# Designing a minibinder for an acidic face of VacJ

A surface crowded with carboxylates poses an awkward problem: its charged groups are comfortable in water, and a binder must compensate for any water it displaces. This site on VacJ, from an unclassified Candidatus Nitrotoga, mixed aspartates and glutamates with exposed aromatic residues, much of it on loops.

Target sequence: MNEALRFTLNRSAMQLICKQPYLDWANSFDLTQSGIWTLEQLNDDNDIFMIPQFVDPRDSVKWVEERWHVFFDNMLFDWETDETVWPKNRTLKMFLEWFDIQIHSLVWDMANEPLTIEDWSGEDNVGEDEPNGMLH

The starting binder, a helical protein of 92 residues: MSEEFRRLKDRMAELMEDPVLRKRFRKRAGVPEVEDPYEKLEEVFERVDSGDEAAYLAVLKVLELMAVKPEHAKAAERIAKDLKEAVERRRR

All structures and changes in binding described here were calculated by a model, and none was measured. Each round made substitutions in the template, the best design up to that point.

## The aromatic patches and neighbouring loops

Round 1 changed binder valine 20 to methionine, glycine 30 to valine, leucine 57 to glutamine and lysine 69 to isoleucine, for a large predicted loss. Val20 and Lys69 had rested against target Trp120, with Lys69 also pairing with target Glu118. Isoleucine could not keep that salt bridge, but the variant had no reliable modelled placement, so the cause stayed uncertain.

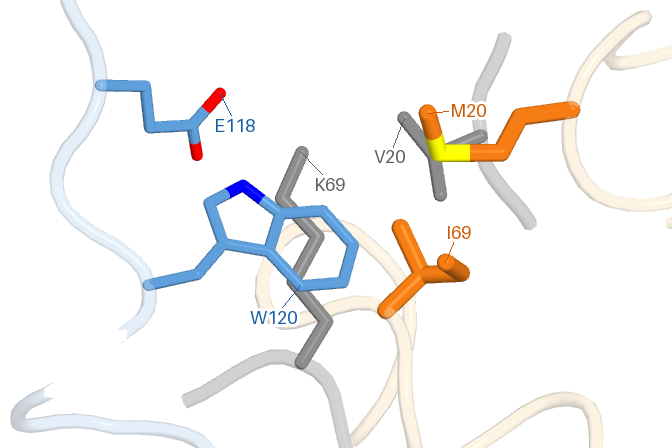
Lysine 69 to isoleucine and valine 20 to methionine near target Glu118 and Trp120, with old side chains gray, new ones orange and target residues blue. In every panel, a dashed line is a polar contact in that particular model; only those that persist from model to model count as bonds in the text.

In round 2, lysine 27 to isoleucine and leucine 65 to tyrosine reduced predicted binding. Lys27, in the second helix, had hydrogen-bonded to the backbone of target Leu42 and Asp44. Ile27 lay against target Trp79 instead, and Tyr65 against Phe77 and Thr81. The binder shifted and its Arg28 lost a salt bridge to target Asp30, suggesting that the new packing came at too high a polar cost.

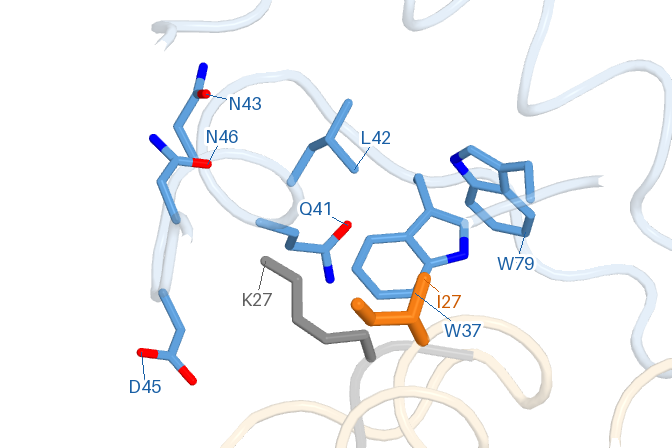
Lysine 27 to isoleucine, with target Leu42, Asp45 and Trp79.

Round 3 combined lysine 61 to glutamate with leucine 65 to valine, both in the fourth helix, and was expected to hurt binding. A salt bridge to target Glu80 became a meeting of like charges, a plausible cause. Val65 packed against target Thr81, while the Arg28 bridge to target Asp30 again disappeared.

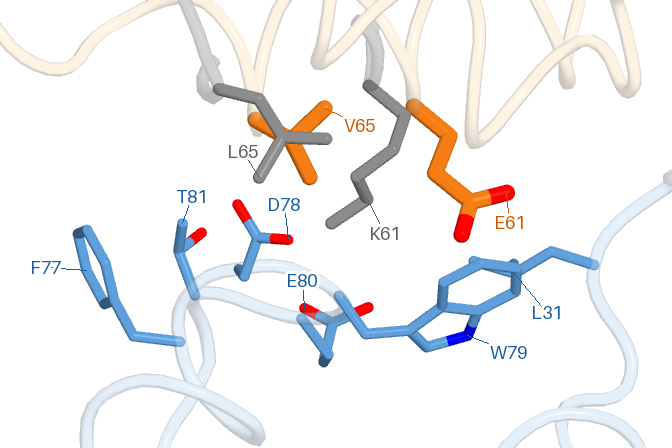
Leucine 65 to valine and lysine 61 to glutamate, with target Trp79, Glu80 and Thr81.

## Around target Asp44 and Asp45

Round 4 brought lysine 23 to asparagine, lysine 27 to arginine, alanine 54 to tyrosine and proline 70 to glutamine. Predicted binding was reduced. Lys23 had formed salt bridges with target Asp45 and Asp47, which the shorter, neutral asparagine only grazed. Arg27 still found hydrogen bonds, and Tyr54 covered target Thr32 through Ser34, but the binder moved and Arg28 lost its bond to the target's Trp79 backbone.

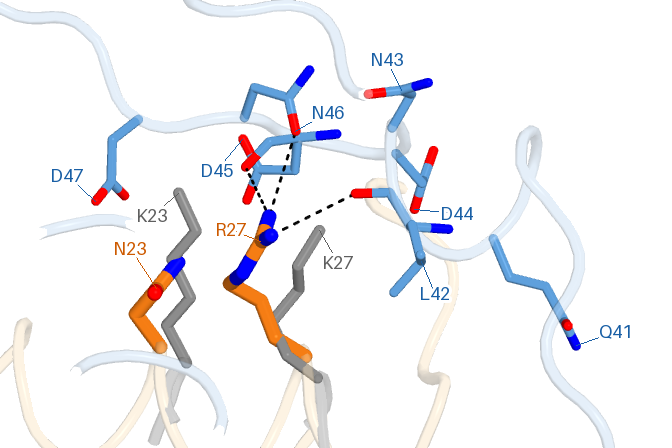
Lysine 27 to arginine and lysine 23 to asparagine, with target Leu42, Asp45, Asn46 and Asp47.

Round 5 changed lysine 27 to glutamine, alanine 29 to serine, glutamate 33 to aspartate and leucine 57 to methionine, leaving predicted binding essentially unchanged. Gln27 gave up the lysine's backbone bonds, and the other new residues made no lasting contact. Possible compensations were the withdrawal of the acid at 33 from target Asp45 and a new bridge from binder Arg24 to target Asp47. The starting design remained the template.

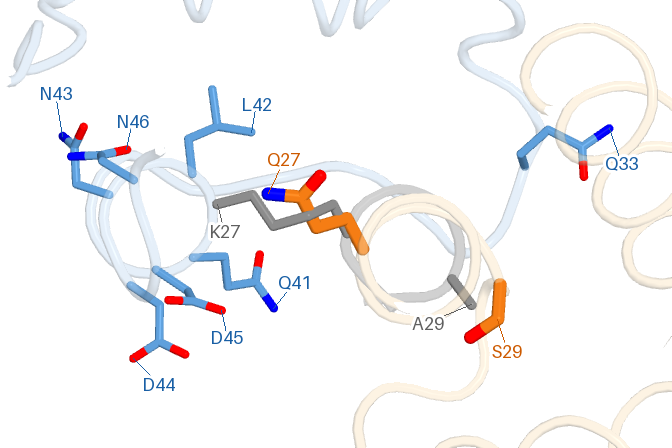
Lysine 27 to glutamine and alanine 29 to serine, with target Gln33, Leu42, Asp44 and Asp45.

Round 6 made a single substitution, glutamate 33 to lysine, and produced a predicted gain. This binder loop residue had hydrogen-bonded through its backbone to target Asp44 while holding a negative charge near Asp45. Lysine kept the bond and lay against both aspartates. No salt bridge appeared, so the benefit probably came from replacing repulsion with a compatible charge. This design became the template.

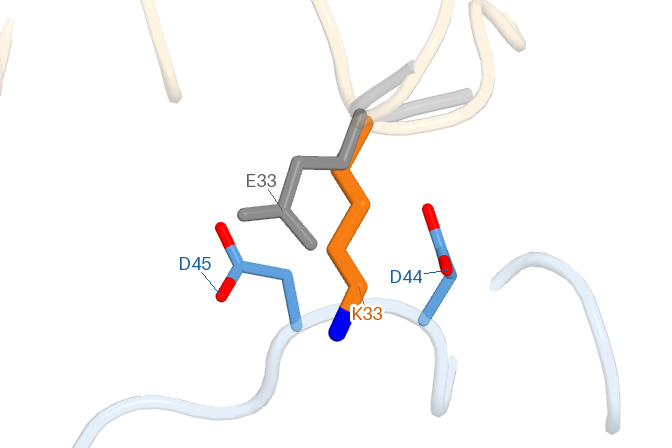
Glutamate 33 to lysine beside target Asp44 and Asp45.

## The flanks, from target Glu118 to Thr32

Glutamate 71 to serine and histidine 72 to serine, in round 7, were predicted to improve binding. Binder Glu71 had sat near target Glu118, another pairing of acids. With the binder repositioned, Ser71 hydrogen-bonded to that glutamate through both side chain and backbone. Position 72 made no sustained contact before or after, making Ser71 the likelier contributor, though it was not tested alone. Both serines were carried forward.

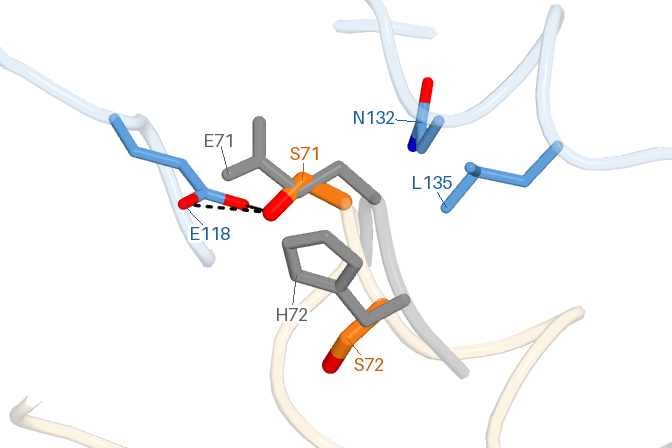
Glutamate 71 to serine and histidine 72 to serine, with target Glu118, Asn132 and Leu135.

Round 8 changed proline 32 to leucine and alanine 54 to phenylalanine, and predicted binding fell sharply. Pro32 had brushed target Trp37 and Gln41, and Ala54 had brushed Leu31 and Thr32. No dependable complex emerged. A loosened loop or crowding by the ring was conceivable, but contacts could not settle it.

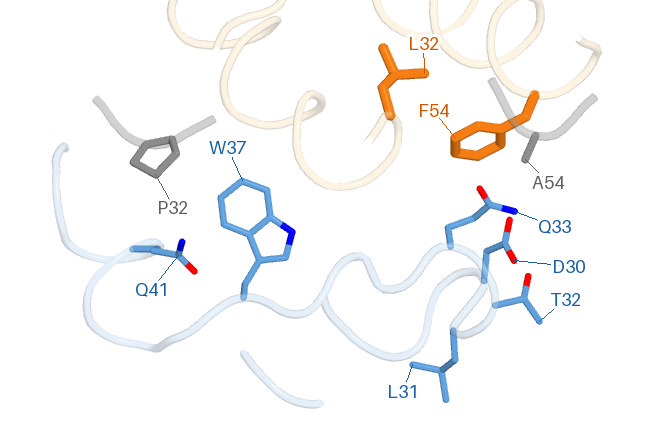
Alanine 54 to phenylalanine and proline 32 to leucine, with target Leu31, Thr32, Trp37 and Gln41.

Round 9 paired arginine 24 to serine with lysine 61 to arginine, for a predicted loss. Arg61 preserved the bridge to target Glu80 and added packing against Leu31. Ser24, however, lost the bridge to target Asp78, and the shifted binder also gave up the one between its Arg26 and target Asp45. Those missing charge pairs were the likelier explanation.

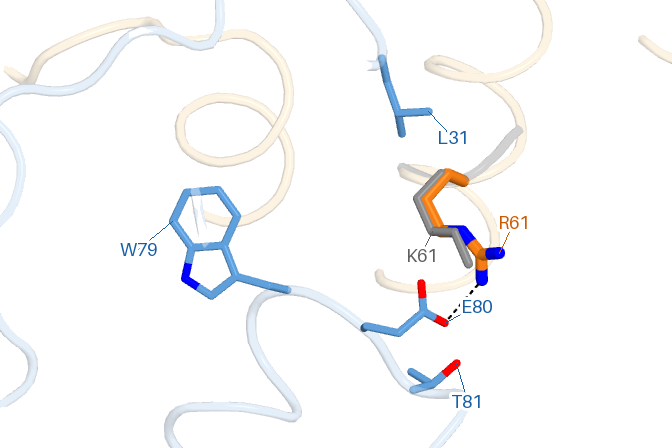
Lysine 61 to arginine, with target Leu31, Trp79 and Glu80.

Proline 70 to glutamate, alone in round 10, made no appreciable difference to predicted binding. The proline's packing against target Trp120 gave way to a backbone hydrogen bond with Glu123. Binder Arg24 gained contact with target Phe77 while Ser71 lost its backbone bond to Glu118, apparently an even exchange. The template kept its proline.

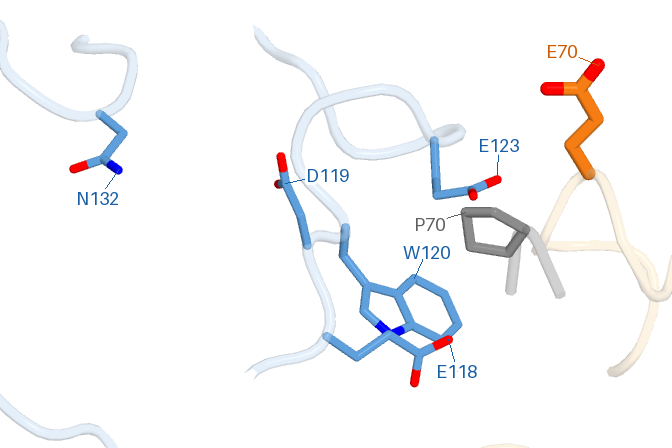
Proline 70 to glutamate, with target Glu118, Trp120 and Glu123.

## The second helix, between target Trp79 and Asp45

Round 11 changed arginine 28 to tryptophan, lysine 61 to tyrosine, leucine 65 to methionine and alanine 73 to glycine, and was predicted to impair binding. Arg28 had lain against target Trp79 and bonded to its backbone, whereas Trp28 settled on Leu31 through Gln33. Tyr61 picked up a bond to that backbone but forfeited the Glu80 bridge. Losing positive charge against an acidic face may have outweighed the added packing.

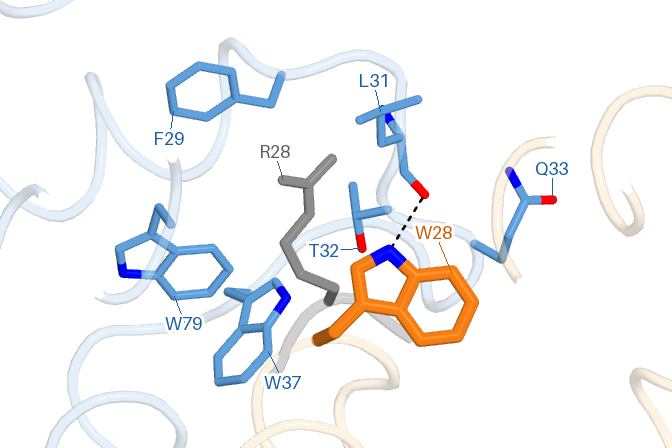
Arginine 28 to tryptophan, with target Leu31, Thr32, Gln33 and Trp79.

Round 12 changed lysine 23 to histidine, alanine 29 to leucine, serine 50 to alanine and aspartate 82 to glutamate. Predicted binding was improved. His23 replaced the lysine's salt bridges with hydrogen bonds to the same target residues, Asp45 and Asp47. Nearby, binder Arg24 gained a bridge to Asp47, and Lys27 reached target Asp45 and Asn46. Leu29 only skimmed target Trp37, and positions 50 and 82 had no regular contact. The richer polar network may explain the gain, though no substitution was isolated. All four entered the template.

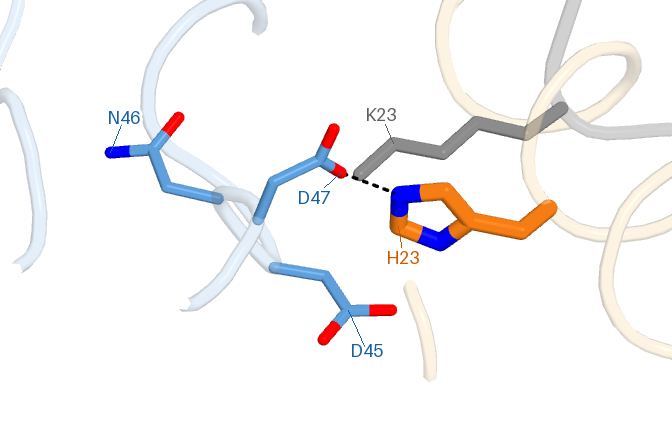
Lysine 23 to histidine beside target Asp45, Asn46 and Asp47.

In round 13, arginine 28 to methionine with alanine 54 to serine was expected to hurt binding. In this template, Arg28 bridged to target Asp30, hydrogen-bonded to Thr32 and the Trp79 backbone, and packed against Trp79. Methionine, long but unable to donate such bonds, made only glancing contacts. Ser54 bonded to target Gln33, but binder Lys27 lost much of its network.

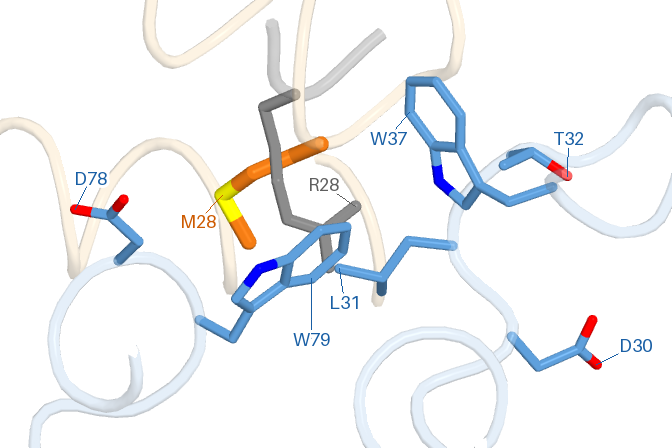
Arginine 28 to methionine, with target Asp30, Thr32 and Trp79.

Round 14, lysine 27 to leucine with lysine 33 to asparagine, gave a large predicted loss. Leu27 left the target's Leu42 to Asn46 stretch for Trp37, Asp78 and Trp79, and Asn33 lost the backbone bond to Asp44. The binder shifted and His23 let go of both target aspartates, suggesting that these contacts supported one another.

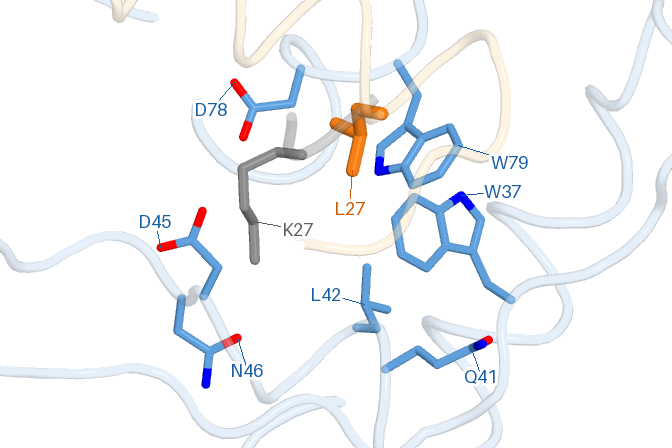
Lysine 27 to leucine, with target Leu42, Asp45, Asp78 and Trp79.

Round 15 changed arginine 28 to glutamine and glycine 30 to glutamate, and predicted binding was greatly reduced. Although polar, Gln28 reproduced none of the arginine's bonds. Glu30 packed against target Trp37 but added negative charge facing an acidic surface. Binder Arg24 and Lys27 also lost the contacts gained in round 12.

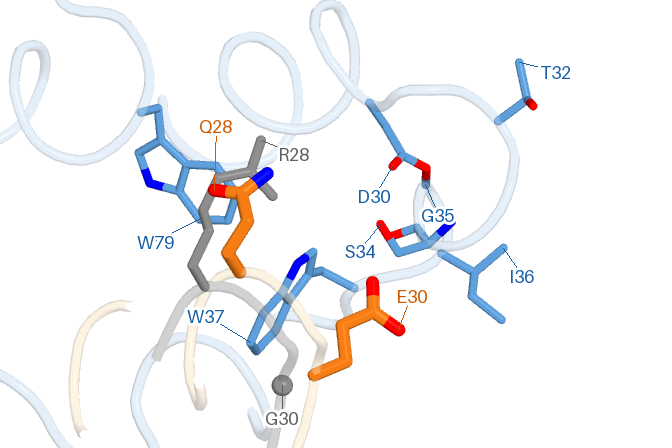
Arginine 28 to glutamine and glycine 30 to glutamate, with target Asp30, Thr32, Trp37 and Trp79.

Round 16 changed arginine 28 to phenylalanine and leucine 29 to phenylalanine, with a steep predicted loss. Phe28 packed against target Leu31 and Trp79, while Phe29 only skimmed Trp37. The arginine's polar bonds vanished and the same Arg24 and Lys27 contacts lapsed, suggesting that packing alone was insufficient here.

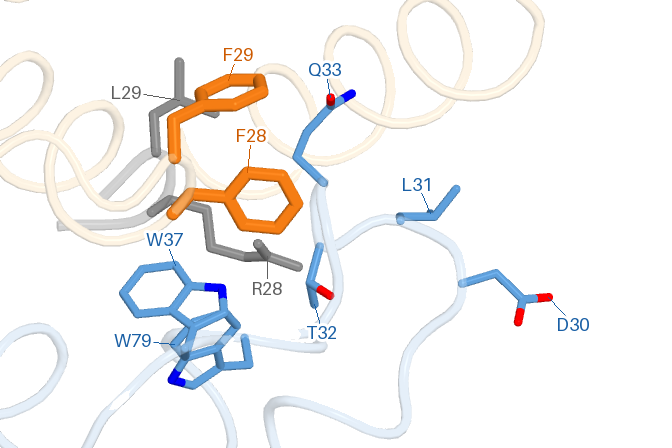
Arginine 28 to phenylalanine and leucine 29 to phenylalanine, with target Asp30, Leu31, Trp37 and Trp79.

## The whole interface

The best design was the round 12 template, combining the substitutions of rounds 6, 7 and 12. Its interface was modelled with confidence, and its predicted binding was far better than at the start.

Final sequence: MSEEFRRLKDRMAELMEDPVLRHRFRKRLGVPKVEDPYEKLEEVFERVDAGDEAAYLAVLKVLELMAVKPSSAKAAERIAKELKEAVERRRR

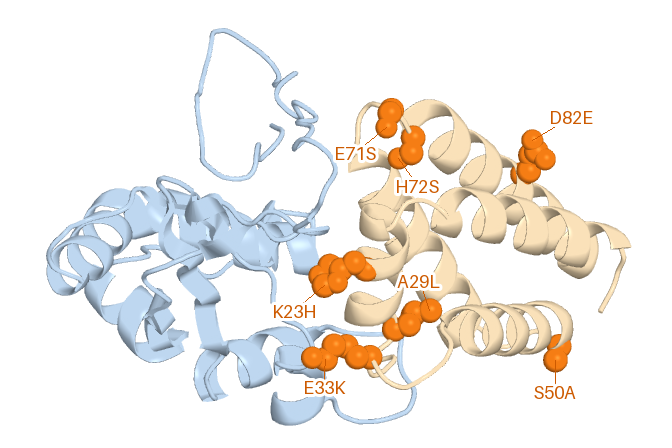
The final complex, with the target pale blue, the binder pale orange and side chains that differ from the start as orange spheres.

The predictions favored positive charges and hydrogen-bond donors along the binder's second helix and following loop. His23, Arg24, Arg26, Lys27 and Lys33 served the target's Asp44 to Asp47 loop, with Arg24 also reaching Asp78. Arg28 tied together target Asp30, Thr32 and Trp79, and every design replacing it fared worse, though always with other substitutions present. Further along, the predictions favored Lys61 opposite target Glu80, and Lys69 with a small donor, Ser71, opposite Glu118.

Modest nonpolar residues supplied the packing: binder Val20, Val68 and Pro70 around target Trp120, Val68 also against Phe77, and Ala54 and Ala58 against Thr32. The predictions argued against acids facing target Asp45, Glu80 or Glu118, against aromatic bulk at binder position 54, and against trading the polar side chains at 27 and 28 for hydrophobic ones.